The target was spermidine N(1)-acetyltransferase from Cyanophyceae, an enzyme that acetylates polyamines. The site combined helix, loop and strand residues, and an 80-residue minibinder faced it with helices 3 and 4.

Target sequence: MASTELALRALERGDLRFIHDQVNNRSVMAYWFEEPYESFDELEELYSRHIHDNAERRFVVENKDKELVGLVELIEIDYIHRRAEFQIIVAPAHQGKGFARFCIHKALDYSFTILNLHKIYLSVAVDNAKALHLYQECGFAEEGHLVGEFFIEGRYRDVKRMYILQEDYLARAQ

Starting binder sequence: GLLAENAEKLRGVVERMKGMSPEERKAEFDRVISEYQQVMIEAQAQAEAAGESAVEYVKRNAEAQDEITAHLAQMKRLLQ

A model of the two together, with the target as the first chain:
């Protein structure tokens, strides 16, 4: 029901106001643009430099009314080992509605069919039980524990490294 | 198919890159990656239009994929 009303499409310059709002509300997402308090002009400049970077792909998720629901990123795309890191943001106004699962599924589908990647991985804070459970339900498994990996809100946080392989994804899709 | 054609085009690129400057090697590698991405997009679109399942598509292209990956690894070593 909700998933049939959502569509994934490539990030375009016109989406940068939405991206700017999300980046300012999430310190972890600053990795895409490098600065936690970027002006909109700085964001446009970064977009121009990164649009041609083959190691990154960015998408927005729209609902039927063309409202932006979230951002999906594939980064560190490695065409030799055929793997990439996955990241998502669901906009605060759209959280709690199951949209994160849709974003995950669409990102995996693009990665494993269009890009023909072998492996998708991500990091989740060890104390984020909700995200850990969600990724497990989507077929991700834990493959590592990274000690003191990120400095967030004044302390170092451990993360779980999670992954899913193309062969397992395609088997689940039947 | 398109991936096999791309794999064939990559034969000999490593030797040509040996004669290039570091800047030229980087540009050539980026060009190869961009072309490969476009080939993947087009090949998957053709497979989908023909009703081919993702499993069939991946299996059919496995040999070409392995060859492309090997060439990309060789090219990347020249960038160091």
């Amino acid at each position: 029901m909700a998933s049939t009303e959502l569509a994934l499409r490539a990030l375009e310059r016109g989406d940068l106001r939405f991206i700017h709002d999300q980046v300012n509300n999430r310190s972890v997402m600053a990795y895409w643009f490098e600065e936690p308090y970027e002006s909109f002009d700085e964001l446009e400049e970064l977009y121009s430099r990164h649009i041609h970077d083959n190691a990154e792909r960015r998408f927005v998720v729209e609902n039927k009314d063309k409202e932006l629901v979230g951002l999906v990123e594939l980064i560190e795309i490695d065409y030799i080992h055929r793997r990439a890191e996955f990241q998502i943001i669901v906009a605060p106004a759209h959280q709690g509605k199951g949209f994160a699962r849709f974003c995950i599924h669409k990102a995996l589908d693009y990665s494993f069919t269009i890009l023909n990647l072998h492996k998708i991985y991500l990091s989740v804070a060890v104390d984020n039980a909700k995200a850990l459970h969600l990724y497990q339900e989507c077929g991700f498994a834990e493959e590592g524990h990274l000690v003191g990996e990120f400095f967030i809100e004044g302390r170092y946080r451990d993360v779980k490294r999670m992954y899913i392989l193309q062969e397992d994804y395609l088997a689940r899709a039947q | 198919g398109l991936l096999a054609e791309n794999a064939e085009k990559l034969r000999g690129v490593v030797e040509r890159m040996k004669g290039m400057s570091p800047e030229e090697r980087k540009a050539e590698f980026d060009r190869v990656i961009s072309e490969y991405q476009q080939v993947m997009i087009e090949a998957q679109a053709q497979a989908e239009a023909a009703g081919e399942s993702a499993v069939e598509y991946v299996k059919r292209n496995a040999e070409a994929q392995d060859e492309i990956t090997a060439h990309l690894a060789q090219m990347k070593r020249l960038l160091q």

The site offered the nonpolar side chains of target Y79, I80, I114, L115 and L170, along with the polar N54, R57, T113 and N116. All structures and effects described here were computed, not measured.

## Variant 1: position 44

With Q to H at position 44, in helix 3, the binder was predicted to bind more strongly than the starting design. Histidine kept glutamine's packing against target T113 and I114 and added a hydrogen bond to T113, a plausible source of the gain, although contacts also shifted elsewhere. This variant became the running best.

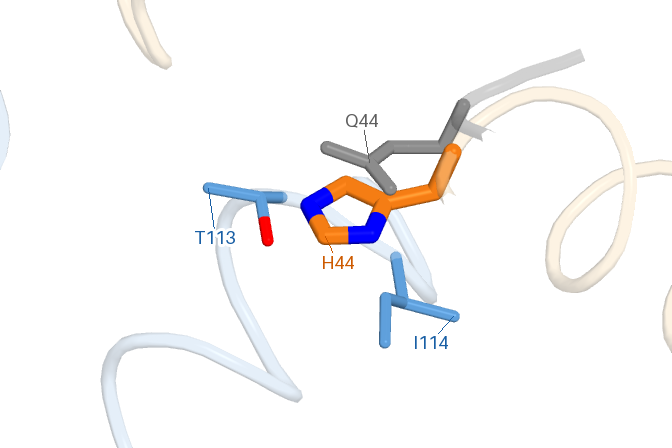
Q to H at position 44, with the old side chain gray, the new one orange, and target T113 and I114 blue. Only one of the repeated predictions is pictured each time, with dashes for its possible hydrogen bonds; the text counts only contacts that most of the models share.

## Variant 2: positions 30 and 65

The mutations were D to T at position 30 and Q to F at position 65; predicted binding was enhanced. Position 30, in helix 3, kept its backbone hydrogen bond to target N54. In helix 4, phenylalanine lay against target N116 as glutamine had, perhaps offering a broader surface. This comparison could not separate the two mutations, and both were carried forward.

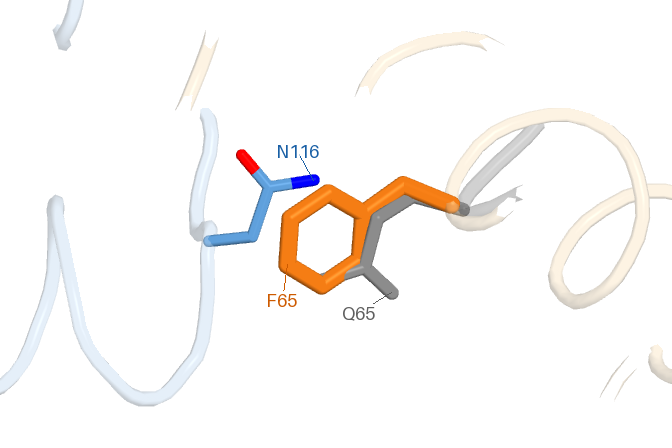
Q to F at position 65, beside target N116.

## Variant 3: position 65

The variant with F to S at position 65 was compared with the running best, and its modelled binding was judged worse. Serine formed a hydrogen bond to target N116 in place of the ring's packing. Apparently the small polar group could not make up for the lost aromatic surface.

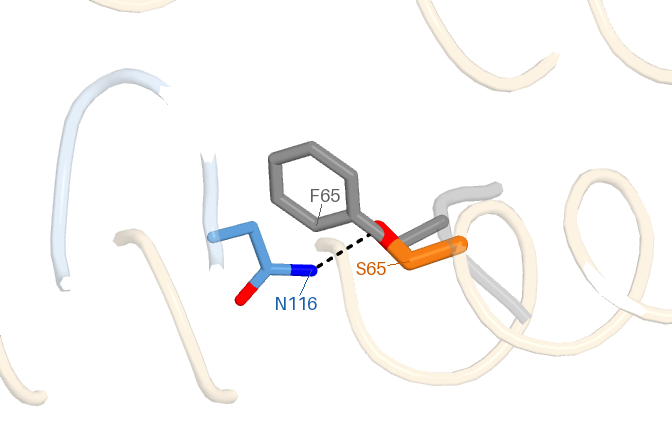
F to S at position 65, beside target N116.

## Variant 4: position 40

In helix 3, M to R at position 40 was predicted to be highly detrimental to binding. Like methionine, arginine lay against target Y79, I114 and L115, and it even hydrogen-bonded to the L115 backbone. However, its positive charge came close to target R57, suggesting repulsion, and binder T30 and Q37 lost their hydrogen bonds to target N54.

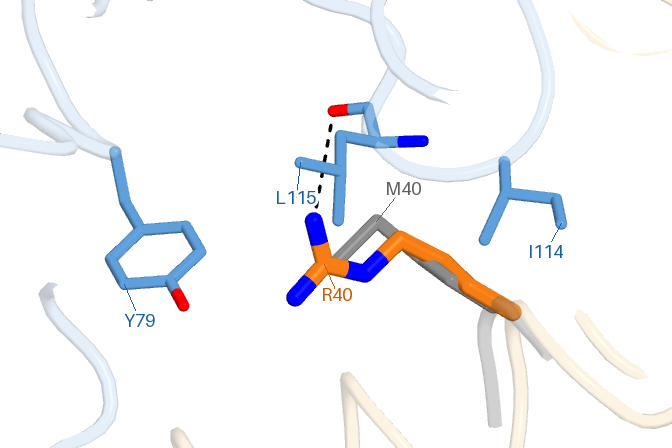
M to R at position 40, with target Y79, I114 and L115.

## Variant 5: positions 40 and 65

Carrying M to V at position 40 and F to Y at position 65, the binder was expected to bind far less strongly than the running best. It could not be placed reliably on the target, so contacts offered no explanation, and neither mutation could be singled out.

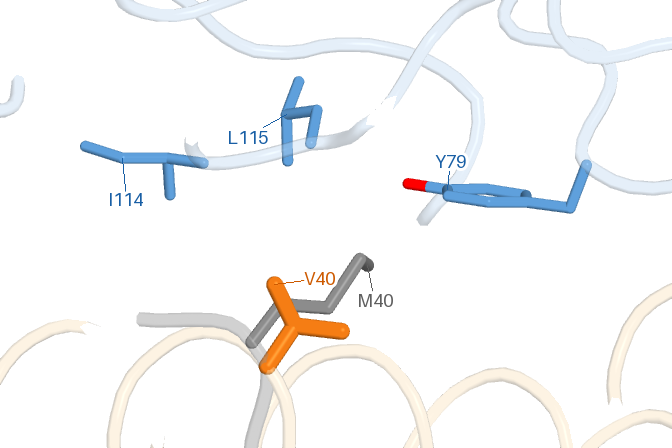
M to V at position 40, with target Y79, I114 and L115.

## Variant 6: position 54

The mutation was A to P at position 54, in helix 4; computed binding was preserved. Alanine only grazed target T113 and L170, whereas the compact proline ring rested against T113. The closer contact brought no evident benefit, and alanine stayed.

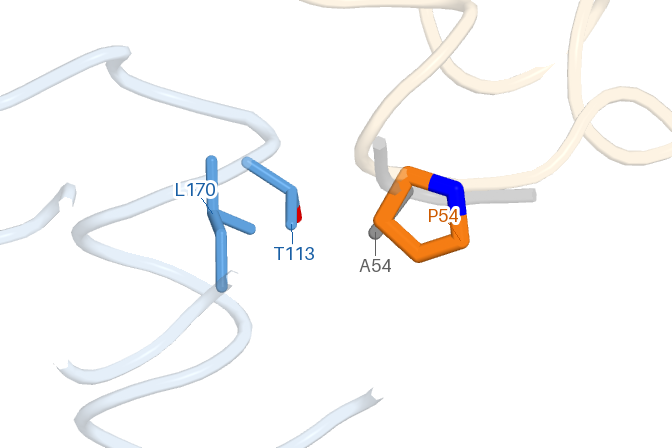
A to P at position 54, near target T113 and L170.

## Variant 7: position 37

Against the running best, Q to V at position 37 was judged better in predicted binding. From helix 3, glutamine had hydrogen-bonded to target R57, Y79 and the backbone of N54. Valine kept only the packing against Y79, while binder L72 gained contact with target I80. The hydrogen bonds may scarcely have repaid the cost of stripping water from a flexible amide and holding it still. Valine was carried forward.

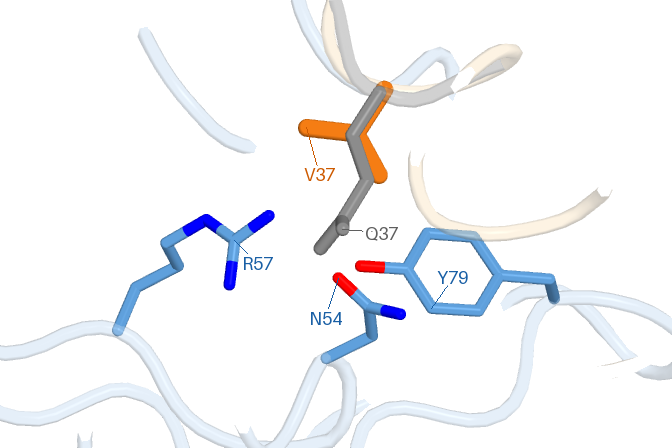
Q to V at position 37, with target N54, R57 and Y79.

## Variant 8: position 30

Restoring the starting residue, T to D at position 30 was predicted to be neutral for binding. Either residue made only marginal contact with target N54 in this setting, which suggested that F65 had supplied the gain in variant 2. Threonine was retained.

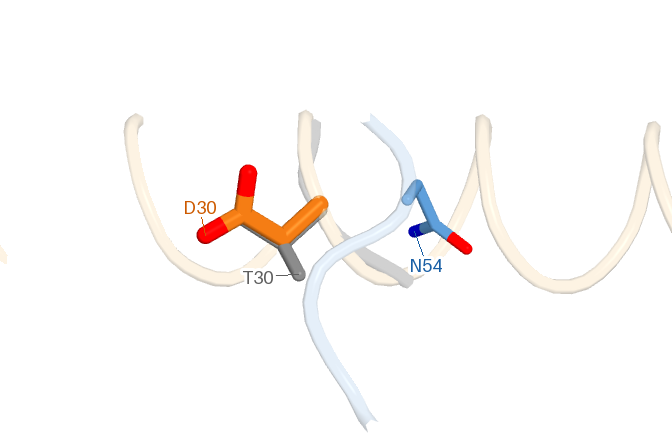
T to D at position 30, near target N54.

## Variant 9: positions 73 and 76

With A to R at position 73 and K to Y at position 76, both in helix 4, the variant was modelled as binding about as strongly as the running best. Arginine reached further than alanine, meeting target I80 and hydrogen-bonding to its backbone, while tyrosine took over lysine's contact with I80. Binder F29 also gained contact there, but T69 and L72 lost theirs, perhaps an even exchange. Neither mutation was kept.

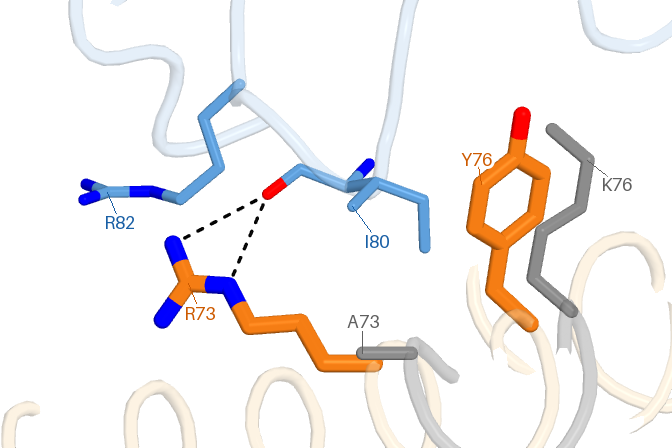
A to R at position 73 and K to Y at position 76, with target I80 and R82.

## Variant 10: positions 40 and 41

Helix 3 received M to G at position 40 and I to F at position 41; predicted binding was essentially unchanged. Glycine gave up methionine's packing against target Y79, I114 and L115. Phenylalanine, however, settled against I114, which isoleucine had only brushed, and binder V37 reached L115. These neighbours may have compensated for the missing side chain. The pair was not adopted.

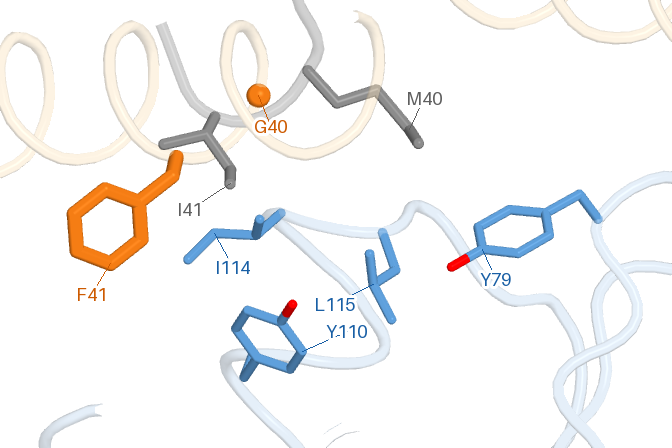
M to G at position 40 and I to F at position 41, with target Y79, Y110, I114 and L115.

## Variant 11: positions 40 and 76

The variant with M to W at position 40 and K to M at position 76 was judged far worse in computed binding. Tryptophan retained target I114 and L115 but lost Y79, while position 76 still met target I80. Binder V37 also parted from Y79, and T69 and L72 from I80. The bulky ring may have displaced both helices, though its effect was not isolated.

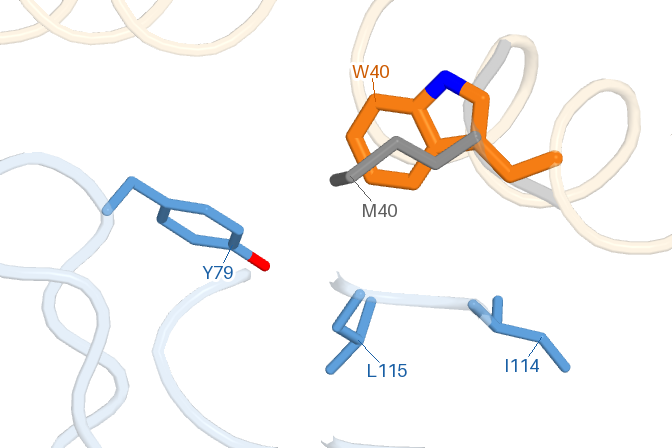
M to W at position 40, with target Y79, I114 and L115.

## Variant 12: position 74

Applied to helix 4, Q to R at position 74 was predicted to be neutral for binding. Neither side chain made lasting contact with the target, so the added charge presumably found no partner. Glutamine remained.

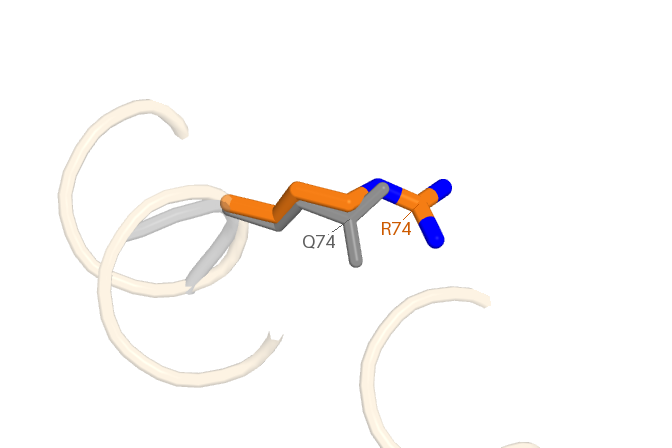
Q to R at position 74, with no target residue near enough to draw.

## Variant 13: position 72

With L to P at position 72, the binder was expected to bind much more weakly than the running best. Leucine had rested against target Y79 and I80, whereas proline hardly reached I80, and binder M40 lost contact with target I114. Lacking a backbone amide hydrogen, proline may also have distorted this stretch of helix 4.

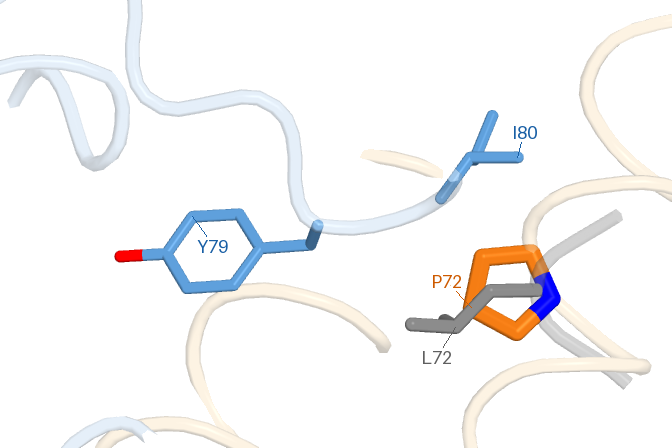
L to P at position 72, with target Y79 and I80.

## Variant 14: position 54

The mutation was A to L at position 54; modelled binding was greatly diminished. Leucine turned alanine's light touch on target T113 into packing, but so had the tolerated proline, so contacts alone did not explain the loss. There may have been room only for a compact side chain.

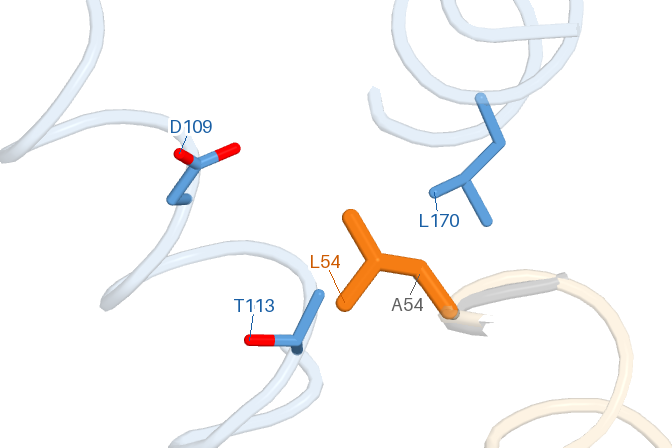
A to L at position 54, with target D109, T113 and L170.

## Variant 15: positions 54 and 57

The combination of A to M at position 54 and Y to T at position 57, in helix 4, was judged far worse in predicted binding. Methionine lay against target T113, and threonine lost tyrosine's faint contact with it. Binder H44 lost its hydrogen bond to T113, and V55 its packing against target L170. Crowding at position 54 would fit the leucine result, but either mutation could have contributed.

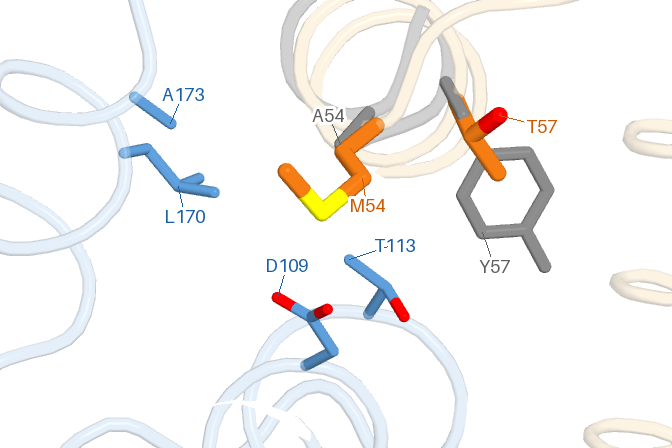
A to M at position 54 and Y to T at position 57, with target D109, T113, L170 and A173.

## Variant 16: position 55

In helix 4, V to A at position 55 was predicted to have little effect on binding. Valine had leaned on target L170, whereas alanine only skimmed L170 and Q174. That packing therefore seemed dispensable, although the running best kept valine.

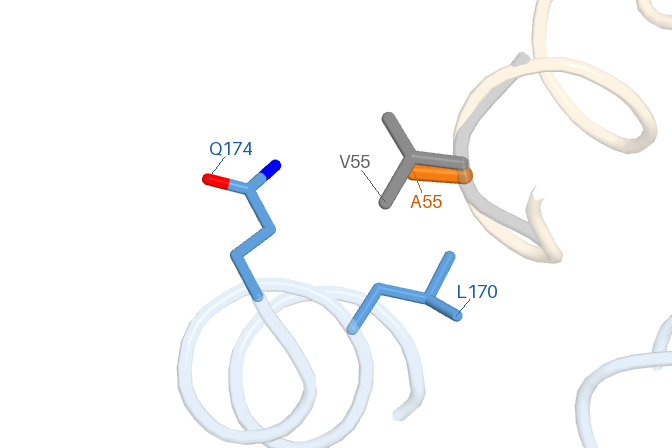
V to A at position 55, near target L170 and Q174.

## Variant 17: position 57

The variant with Y to E at position 57 was computed to bind less strongly than the running best. Both residues made only slight contact with target T113, but binder H44 lost its hydrogen bond to that residue, as in variant 15. Tyrosine may thus have helped indirectly, by supporting the geometry of a nearby bond.

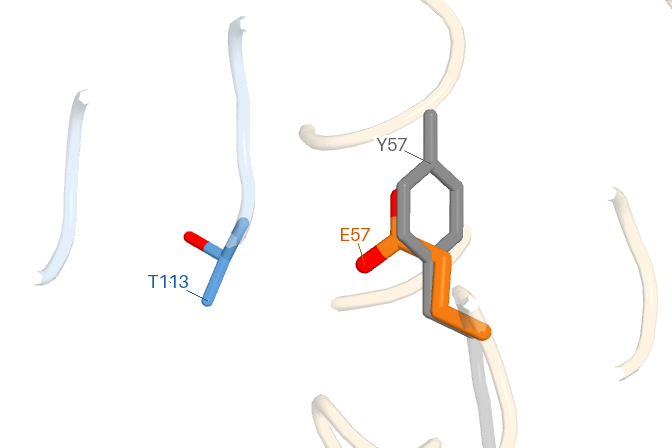
Y to E at position 57, near target T113.

## Variant 18: position 58

The mutation was V to L at position 58, in helix 4; predicted binding was enhanced. Leucine kept valine's contact with target L170 and extended to N116, while binder A54 settled against target T113. The longer nonpolar side chain probably filled the available space more completely, and it was carried forward.

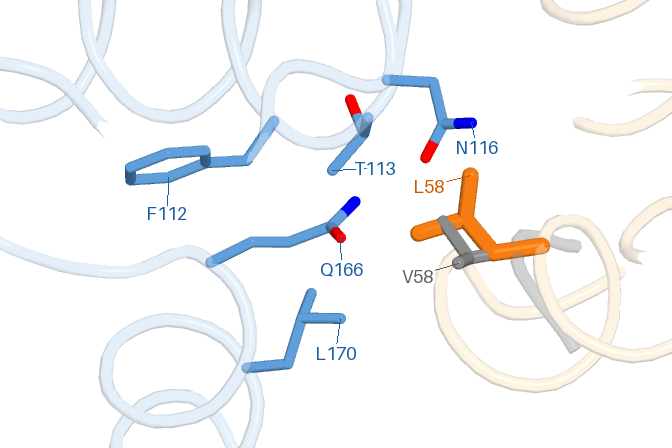
V to L at position 58, with target F112, T113, N116, Q166 and L170.

## The design and its site

Variant 18 was the best overall, with far better predicted binding than the start and a confidently modelled interface. It differed from the start by carrying T30, V37, H44, L58 and F65.

Final binder sequence: GLLAENAEKLRGVVERMKGMSPEERKAEFTRVISEYVQVMIEAHAQAEAAGESAVEYLKRNAEAFDEITAHLAQMKRLLQ

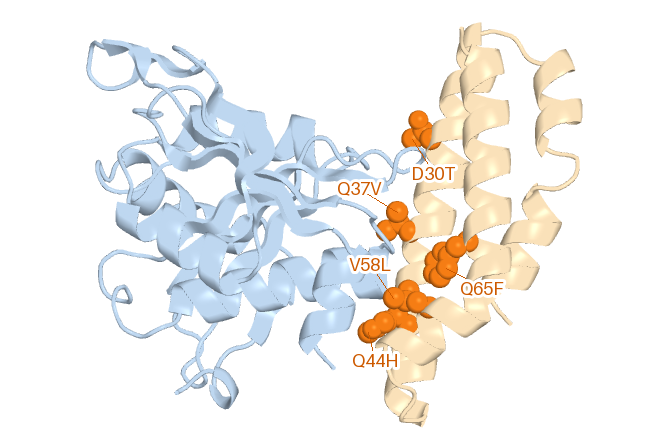
The final complex, with the target pale blue, the binder pale orange and the side chains that differ from the start as orange spheres.

The predictions favored a largely nonpolar binder face with a few polar contacts. On helix 3, this meant a compact V37 against target Y79, a flexible, uncharged M40 against Y79 and L115, and H44 hydrogen-bonded to T113. On helix 4, it meant an aliphatic L58 spanning target N116 and L170, an aromatic F65 against N116, and L72 against I80, with a compact residue at position 54 and tyrosine retained at 57.

Binder positions 30, 55 and 74 tolerated the changes tried, and glycine at 40 was tolerated in the company of F41. The predictions disfavored arginine at 40, leucine at 54, glutamate at 57, serine at 65 and proline at 72. Valine or tryptophan at 40 and methionine at 54 also looked risky, though each was seen only alongside a second mutation.